# Substitutions in a nanobody against a CpXC domain-containing protein

The target is a CpXC domain-containing protein from Bacillota, possibly a single domain of it: MKERMIPVTCPHCGHVFEIKRDTVVIAQMDRVARSRLDDGSYFMHQCQNCKSMFYLYYPFLYRDPKKKFNLVLTEQKSIDNLCEDEQVVLCHSVSQFLLAFKIYDQCLNPKMVLVKKKQLEKKLNRSVKFDYFDMKNHCLWFEDIAVSLTEKECKEILIL

The starting nanobody, numbered sequentially along the chain rather than by an antibody scheme: EVQLVESGGGLVQPGGSLRLSCAASGRTFTTLQMGWYRQAPGKGRELVAGIERRGDDAGYADSVKGRFTISRDNAKNTLYLQMNSLRPEDTAVYYCAFSHIFIRYPTESIFDYWGQGTLVTVSS

Predicted structure:
Amino acid sequence: MKERMIPVTCPHCGHVFEIKRDTVVIAQMDRVARSRLDDGSYFMHQCQNCKSMFYLYYPFLYRDPKKKFNLVLTEQKSIDNLCEDEQVVLCHSVSQFLLAFKIYDQCLNPKMVLVKKKQLEKKLNRSVKFDYFDMKNHCLWFEDIAVSLTEKECKEILIL
Amino acid sequence: EVQLVESGGGLVQPGGSLRLSCAASGRTFTTLQMGWYRQAPGKGRELVAGIERRGDDAGYADSVKGRFTISRDNAKNTLYLQMNSLRPEDTAVYYCAFSHIFIRYPTESIFDYWGQGTLVTVSS
Repeated sequence: MKERMIPVTCPHCGHVFEIKRDTVVIAQMDRVARSRLDDGSYFMHQCQNCKSMFYLYYPFLYRDPKKKFNLVLTEQKSIDNLCEDEQVVLCHSVSQFLLAFKIYDQCLNPKMVLVKKKQLEKKLNRSVKFDYFDMKNHCLWFEDIAVSLTEKECKEILIL
Repeated sequence: EVQLVESGGGLVQPGGSLRLSCAASGRTFTTLQMGWYRQAPGKGRELVAGIERRGDDAGYADSVKGRFTISRDNAKNTLYLQMNSLRPEDTAVYYCAFSHIFIRYPTESIFDYWGQGTLVTVSS
């Protein structure tokens, strides 16, 4: 794992500081980091000056070699030096990264989850956060909202 | 497709009771939420009651709490509305609706399928 000092400006009060962060996390080697990615807290930071909460944005790689995926938080269009047999997903915001984590960590078809998310958001006229595939009840959970899947969709949503 | 047919409407005196039924046919297995809406003459359609298909969680409009009870029989694919202590202001066309989405306090926009309606008239 690779640690860096990252420069941060608090978006609420303008306080400037540096914070030490791992820039690479491997799923089986850092269970605490994985747990915080799952609950959405990994990039959360409290400003020491104004106490406001915000997301830290910095170049970051999450790799799961068992599930064969890499999630990259970056401004770049492409990434070199990754394993050829593993999928690479480029994310340009913390929100995109956390959504991709939920999808790929659960081994879900990203196109299907995103279609259901978009359809629900259109009906609600607001955004929703994806949480969980409920295999037992054949539905996807977006916050406290459930969206039903057909039996065919339940078979297609899993990437095995 | 799901098709919905309401029944049980009619004329009733104030203080009376009616039981509405909504028979569902077709591919109902993806339904997560069912509800009753009503529309009085000259007014918009409003939610009366909603219920989860798989749980016992039911919600009611404030104007009907304690008087109306929503229930379902999943084996018969039928939704019910027991209406007690009826008032003239309950006069409306009542519609049942089914959705593949569950949300607490649903708006009309989440419902995929609607019945044709059944008229309830409460008058002396």

All structures and substitution effects here come from computational prediction, not measurement.

## Round 1: Leucine 32 to valine

We evaluate leucine 32 to valine in the binder's CDR1, and it is predicted to bind more weakly than the template, our best design so far. Leu32 lies across Ala146, Val147 and Ser148 on a target strand, whereas valine reaches only Ser148. The shorter side chain probably leaves too much of that strand uncovered, and the starting design remains the template.

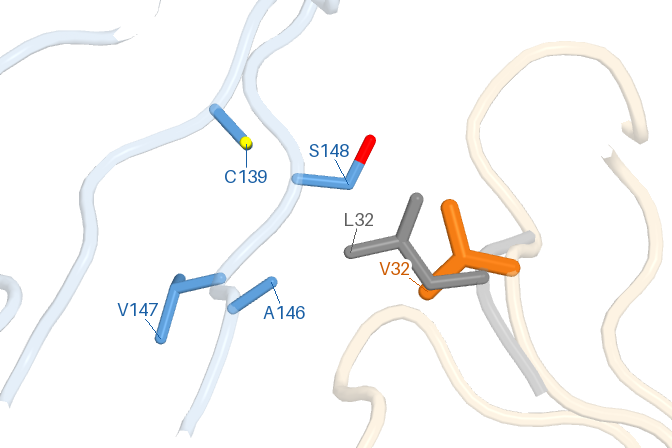
Leucine 32 to valine beside target Ala146, Val147 and Ser148, with the old side chain gray, the new one orange and target residues blue. These views use one predicted model apiece and draw its polar contacts as dashes; the text counts only contacts that most of the models share.

## Round 2: Leucine 32 to isoleucine

Against the target, the leucine 32 to isoleucine form performs worse than the template in the prediction. Like valine, isoleucine retains only Ser148, and a new contact between the binder's Phe29 and target Thr150 does not compensate. Isoleucine matches leucine in size, so shape seems to matter: both replacements branch at the beta carbon, while leucine carries its bulk farther out. Leu32 stays.

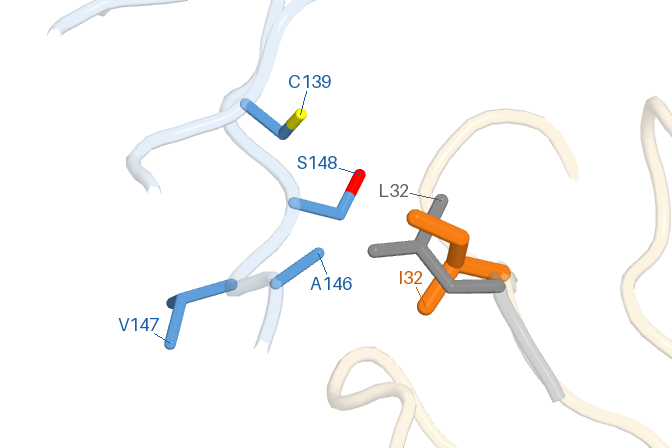
Leucine 32 to isoleucine, with target Ala146, Val147 and Ser148.

## Round 3: Histidine 100 to proline, serine 109 to aspartate

With histidine 100 to proline and serine 109 to aspartate in CDR3, the modelled binder falls far short of the template. Pro100 still hydrogen-bonds to target Ser148 through its backbone, but Asp109 merely grazes target Lys123, whose backbone Ser109 had bonded. The binder also shifts, so its Thr30 loses a hydrogen bond to Ser148 and its Leu32 leaves Ala146 and Val147. Proline's rigidity or the loss of serine's hydroxyl could be responsible; neither substitution is kept.

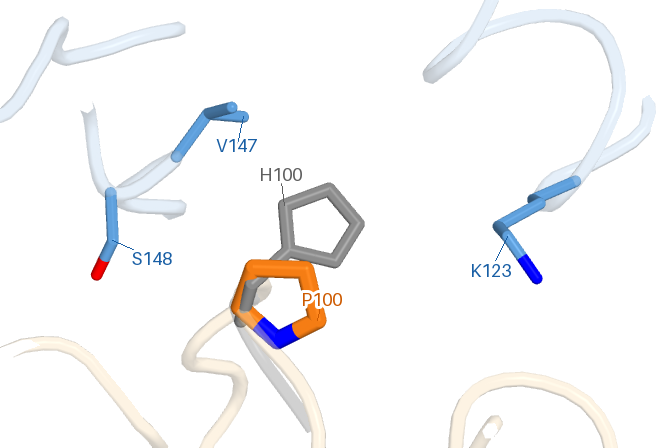
Histidine 100 to proline, with target Lys123, Val147 and Ser148.

## Round 4: Aspartate 56 to glycine, histidine 100 to asparagine

Predicted binding improves with aspartate 56 to glycine and histidine 100 to asparagine. Position 56, in CDR2, has no stable contact with the target in either form, and Asn100 makes the same backbone-to-backbone hydrogen bond with target Ser148 as histidine. The contacts therefore neither explain the gain nor tell us which substitution supplies it. Both enter the template.

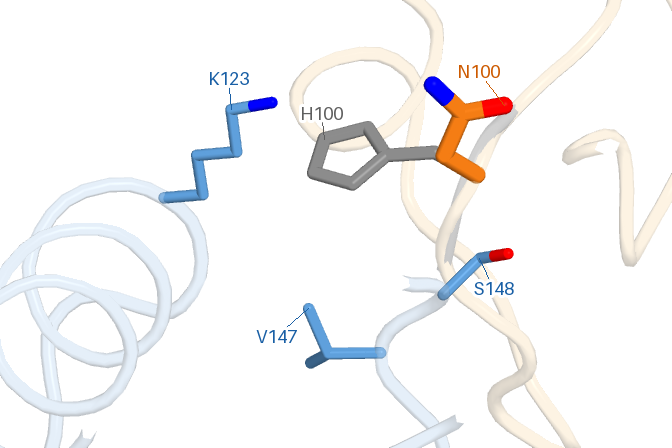
Histidine 100 to asparagine, with target Lys123, Val147 and Ser148.

## Round 5: Asparagine 100 to serine, aspartate 112 to proline

Following asparagine 100 to serine and aspartate 112 to proline, the binder is expected to bind far more weakly. The model cannot place it reliably, so there are no new contacts to read. In the template, Asn100 pairs with the backbone of target Ser148, and Asp112 in CDR3 forms a salt bridge with target Lys123. Proline cannot supply that charge, a plausible cost, though the serine may contribute too. The template stands.

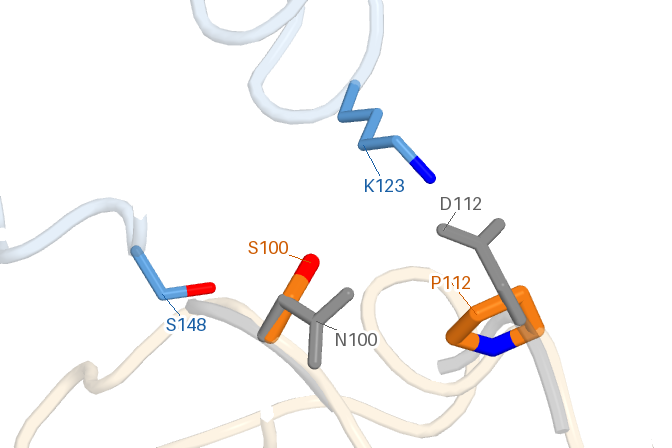
Asparagine 100 to serine and aspartate 112 to proline, with target Lys123 and Ser148.

## Round 6: Leucine 32 to phenylalanine, phenylalanine 102 to serine

We evaluate leucine 32 to phenylalanine together with phenylalanine 102 to serine, and predicted binding is weaker than the template's. Phe32 holds none of leucine's contacts along the target strand, and the binder's Thr30 comes off target Thr150. In CDR3, Ser102 preserves the backbone pairing with target Ala146. The ring may fit poorly at 32, but removing one at 102 could also matter. Both are dropped.

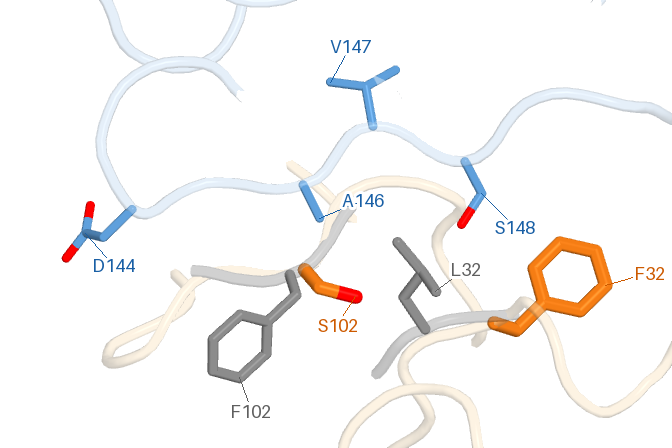
Leucine 32 to phenylalanine and phenylalanine 102 to serine, with target Asp144, Ala146, Val147 and Ser148.

## Round 7: Threonine 107 to lysine, isoleucine 110 to tyrosine

The form carrying threonine 107 to lysine and isoleucine 110 to tyrosine, both in CDR3, performs far worse than the template in the model. Position 107 makes no lasting contact either way. Ile110 only brushes Lys123 and Leu124 on a target helix; tyrosine packs against both and adds a backbone hydrogen bond with Lys123. The binder's Ile101 also gains target Val147, but its Ser109 loses the bond to Lys123.

That lost bond, or an extra positive charge near a lysine-rich helix, may outweigh the added packing. Neither substitution is retained.

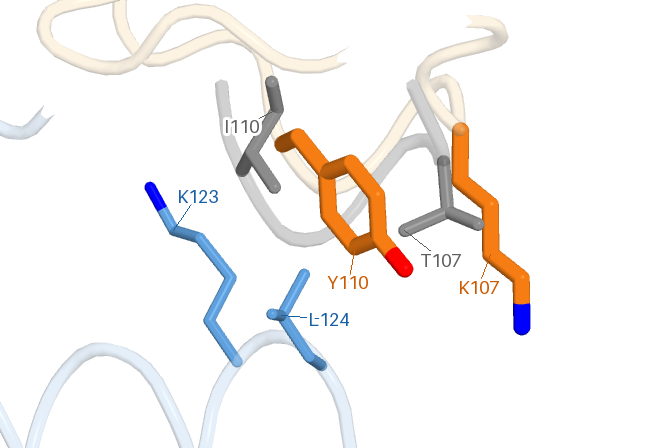
Isoleucine 110 to tyrosine and threonine 107 to lysine, with target Lys123 and Leu124.

## Round 8: Isoleucine 101 to valine, isoleucine 110 to proline

With isoleucine 101 to valine and isoleucine 110 to proline, the binder is predicted to underperform the template by a wide margin. No dependable binding orientation emerges. In the template, Ile101 in CDR3 rests against Leu120 and Lys123 of the target helix. Valine would shorten that hydrophobic reach and proline would constrain the loop, but this round cannot separate the effects. Both isoleucines stay.

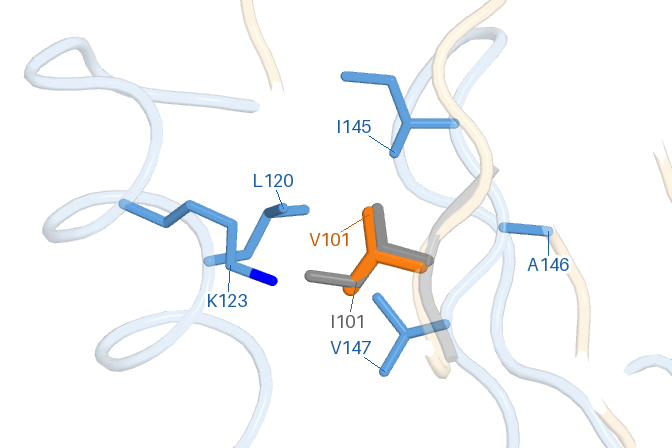
Isoleucine 101 to valine, with target Leu120, Lys123, Ile145, Ala146 and Val147.

## Round 9: Aspartate 112 to tyrosine

Computed binding worsens sharply with aspartate 112 to tyrosine. The binder's position on the target becomes uncertain. Tyrosine is bulky and neutral, so it cannot replace the salt bridge to target Lys123. As a lone substitution, it shows that position 112 is sensitive and suggests that the negative charge matters. Asp112 is kept.

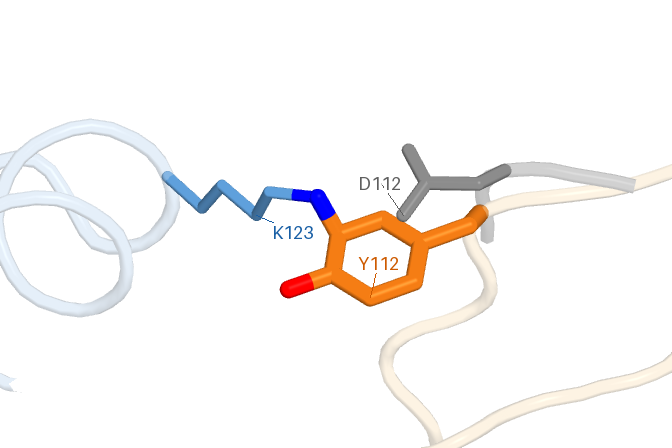
Aspartate 112 to tyrosine, with target Lys123.

## Round 10: Leucine 32 to serine, asparagine 100 to leucine

Following leucine 32 to serine and asparagine 100 to leucine, predicted binding is much weaker. Again the model settles on no convincing complex. Both template residues meet the target strand at Ser148, Leu32 by packing and Asn100 through its backbone. A small polar serine would probably give up leucine's coverage, but the share due to Leu100 is unknown. The template is unchanged.

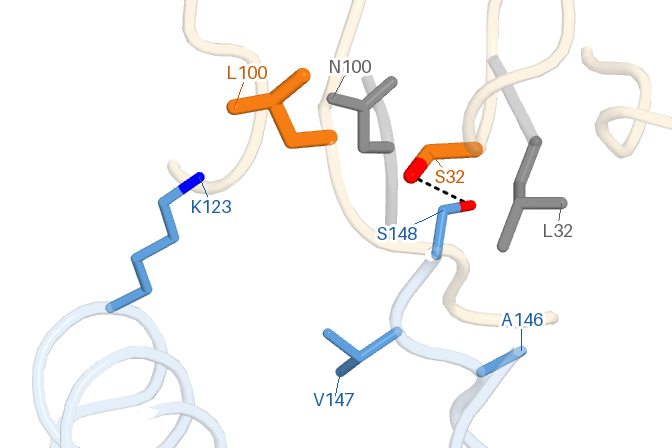
Leucine 32 to serine and asparagine 100 to leucine, with target Lys123, Ala146, Val147 and Ser148.

## Round 11: Isoleucine 110 to proline

We evaluate isoleucine 110 to proline alone, and it is expected to bind far more weakly than the template. The binder cannot be docked with confidence, although Ile110 only skims target Lys123 and Leu124. Proline removes a backbone NH and restricts the chain between Ser109 and Asp112, so it may disturb how both meet Lys123. This substitution could account for round 8 by itself, leaving Val101 unjudged. We keep Ile110.

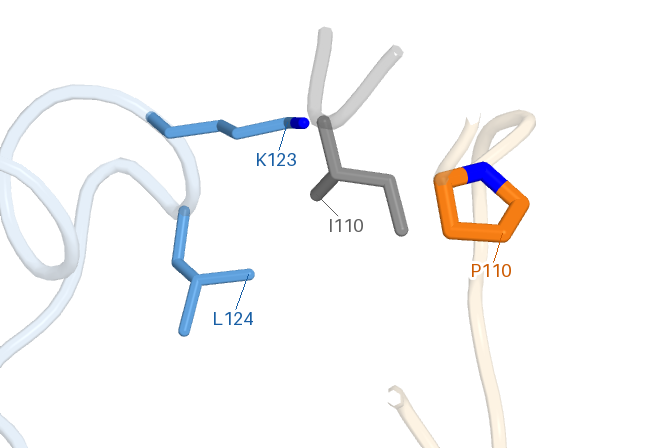
Isoleucine 110 to proline, with target Lys123 and Leu124.

## Round 12: Isoleucine 103 to methionine, aspartate 112 to proline

The form with isoleucine 103 to methionine and aspartate 112 to proline is predicted to perform far worse than the template. Met103, in CDR3, packs against target Leu124 and Ile145 just as isoleucine does. Pro112, however, loses the Lys123 salt bridge and finds no stable contact in its place. Given rounds 5 and 9, position 112 is the likelier cause. The pair is set aside.

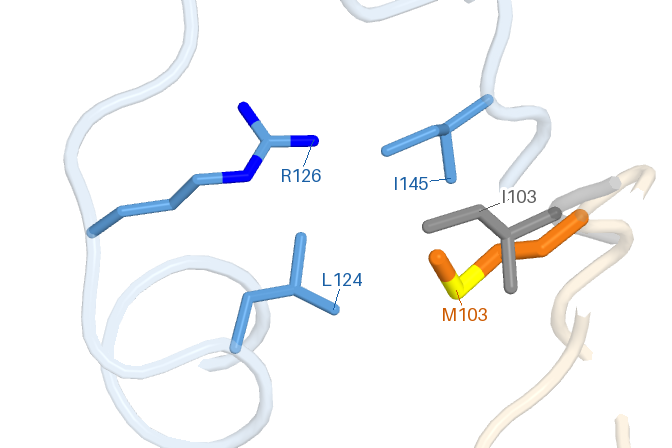
Isoleucine 103 to methionine, with target Leu124, Arg126 and Ile145.

## Round 13: Isoleucine 101 to tyrosine, serine 109 to tyrosine

With isoleucine 101 to tyrosine and serine 109 to tyrosine, the modelled binder falls well below the template. Tyr101 keeps target Leu120 and Lys123 and extends to Ile145 and Val147. The binder's Phe102 and Arg104 now pack on target Trp141, and Arg104 pairs with the backbone of target Asp144. Tyr109, meanwhile, loses serine's hydrogen bond to Lys123 and has no steady partner.

As in round 7, a broader interface lacking that bond fares poorly, although Tyr101 may share the blame. Neither tyrosine is carried forward.

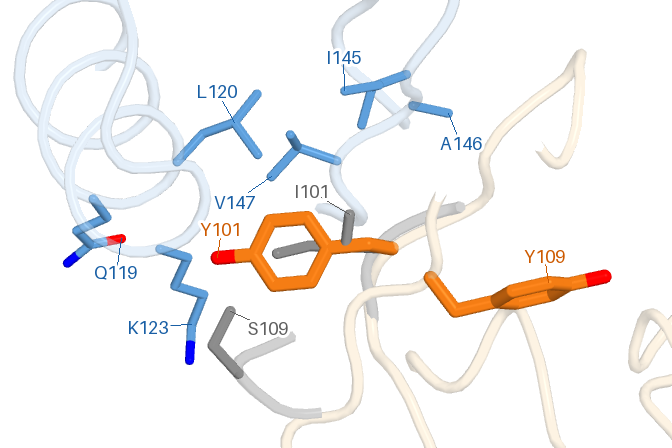
Isoleucine 101 to tyrosine and serine 109 to tyrosine, with target Leu120, Lys123, Ile145 and Val147 among the residues drawn.

## Round 14: Isoleucine 103 to methionine

Predicted binding improves with isoleucine 103 to methionine alone. The partners remain target Leu124 and Ile145, so the contacts do not account for the difference. Perhaps the longer, flexible side chain settles more comfortably between helix and strand. The result also points to Pro112 as the liability in round 12. Met103 joins the template.

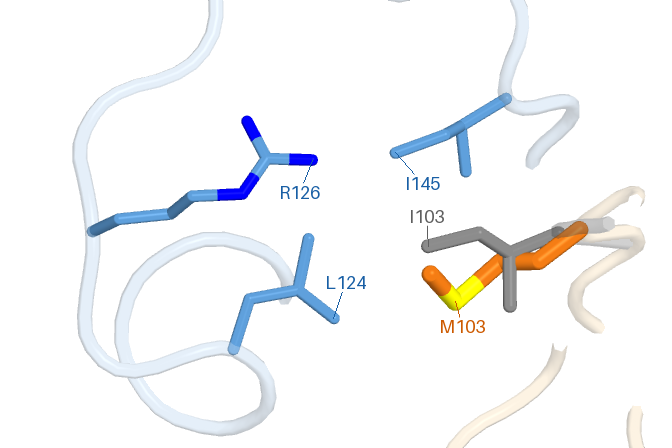
Isoleucine 103 to methionine, with target Leu124, Arg126 and Ile145.

## Round 15: Leucine 32 to isoleucine, serine 109 to asparagine

Following leucine 32 to isoleucine and serine 109 to asparagine, the binder is predicted to bind more weakly. In this template Leu32 touches target Ala146 and Ser148, and isoleucine does the same. Asn109 preserves the hydrogen bond to the target's Lys123 backbone, and the binder's Phe29 gains target Thr150. These contacts do not explain the decline, though isoleucine was also unfavorable in round 2. Neither substitution is adopted.

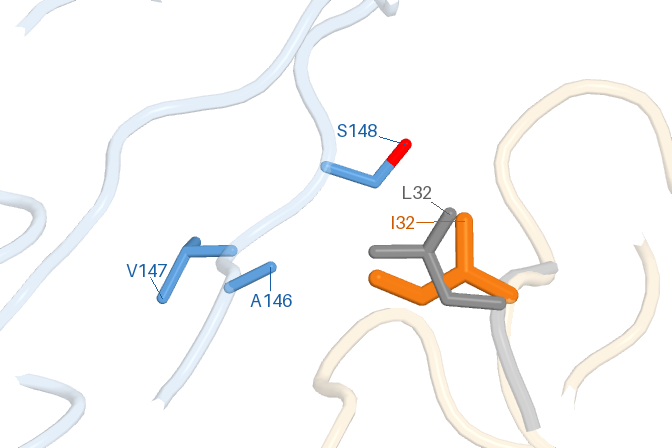
Leucine 32 to isoleucine, with target Ala146, Val147 and Ser148.

## The resulting design

The best design comes from round 14 and carries aspartate 56 to glycine, histidine 100 to asparagine and isoleucine 103 to methionine. Its interface is modelled with confidence, and its predicted binding is far better than the starting design's.

Its sequence: EVQLVESGGGLVQPGGSLRLSCAASGRTFTTLQMGWYRQAPGKGRELVAGIERRGGDAGYADSVKGRFTISRDNAKNTLYLQMNSLRPEDTAVYYCAFSNIFMRYPTESIFDYWGQGTLVTVSS

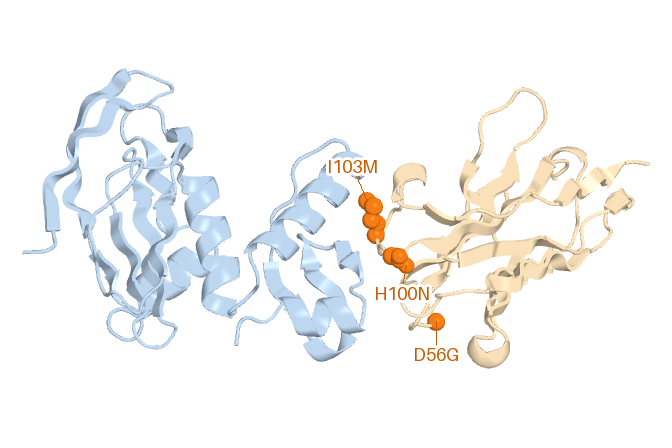
The whole final complex, with the target pale blue, the binder pale orange and the side chains that differ from the start as orange spheres.

## What this target wants from a binder

Along the target strand, the predictions favor backbone pairing, from binder Asn100 to Ser148 and from Phe102 to Ala146, with leucine at 32 lying over both target residues. Asparagine at 100 is supported only in combination with Gly56. The binder's Thr30 also bonds to Ser148 and packs on Thr150, and its Arg54 bonds to Asn137, though neither was varied.

On the target helix, they favor hydrophobic packing from Ile101 against Leu120 and Lys123, and a methionine at 103 spanning Leu124 and Ile145. Lys123 appears to need both an acidic partner, Asp112, and a small hydrogen-bonding one, Ser109, for its backbone.

The predictions argue against beta-branched residues at 32, proline at 110 or 112, and bulky substitutions that add packing while sacrificing the polar contacts to Lys123.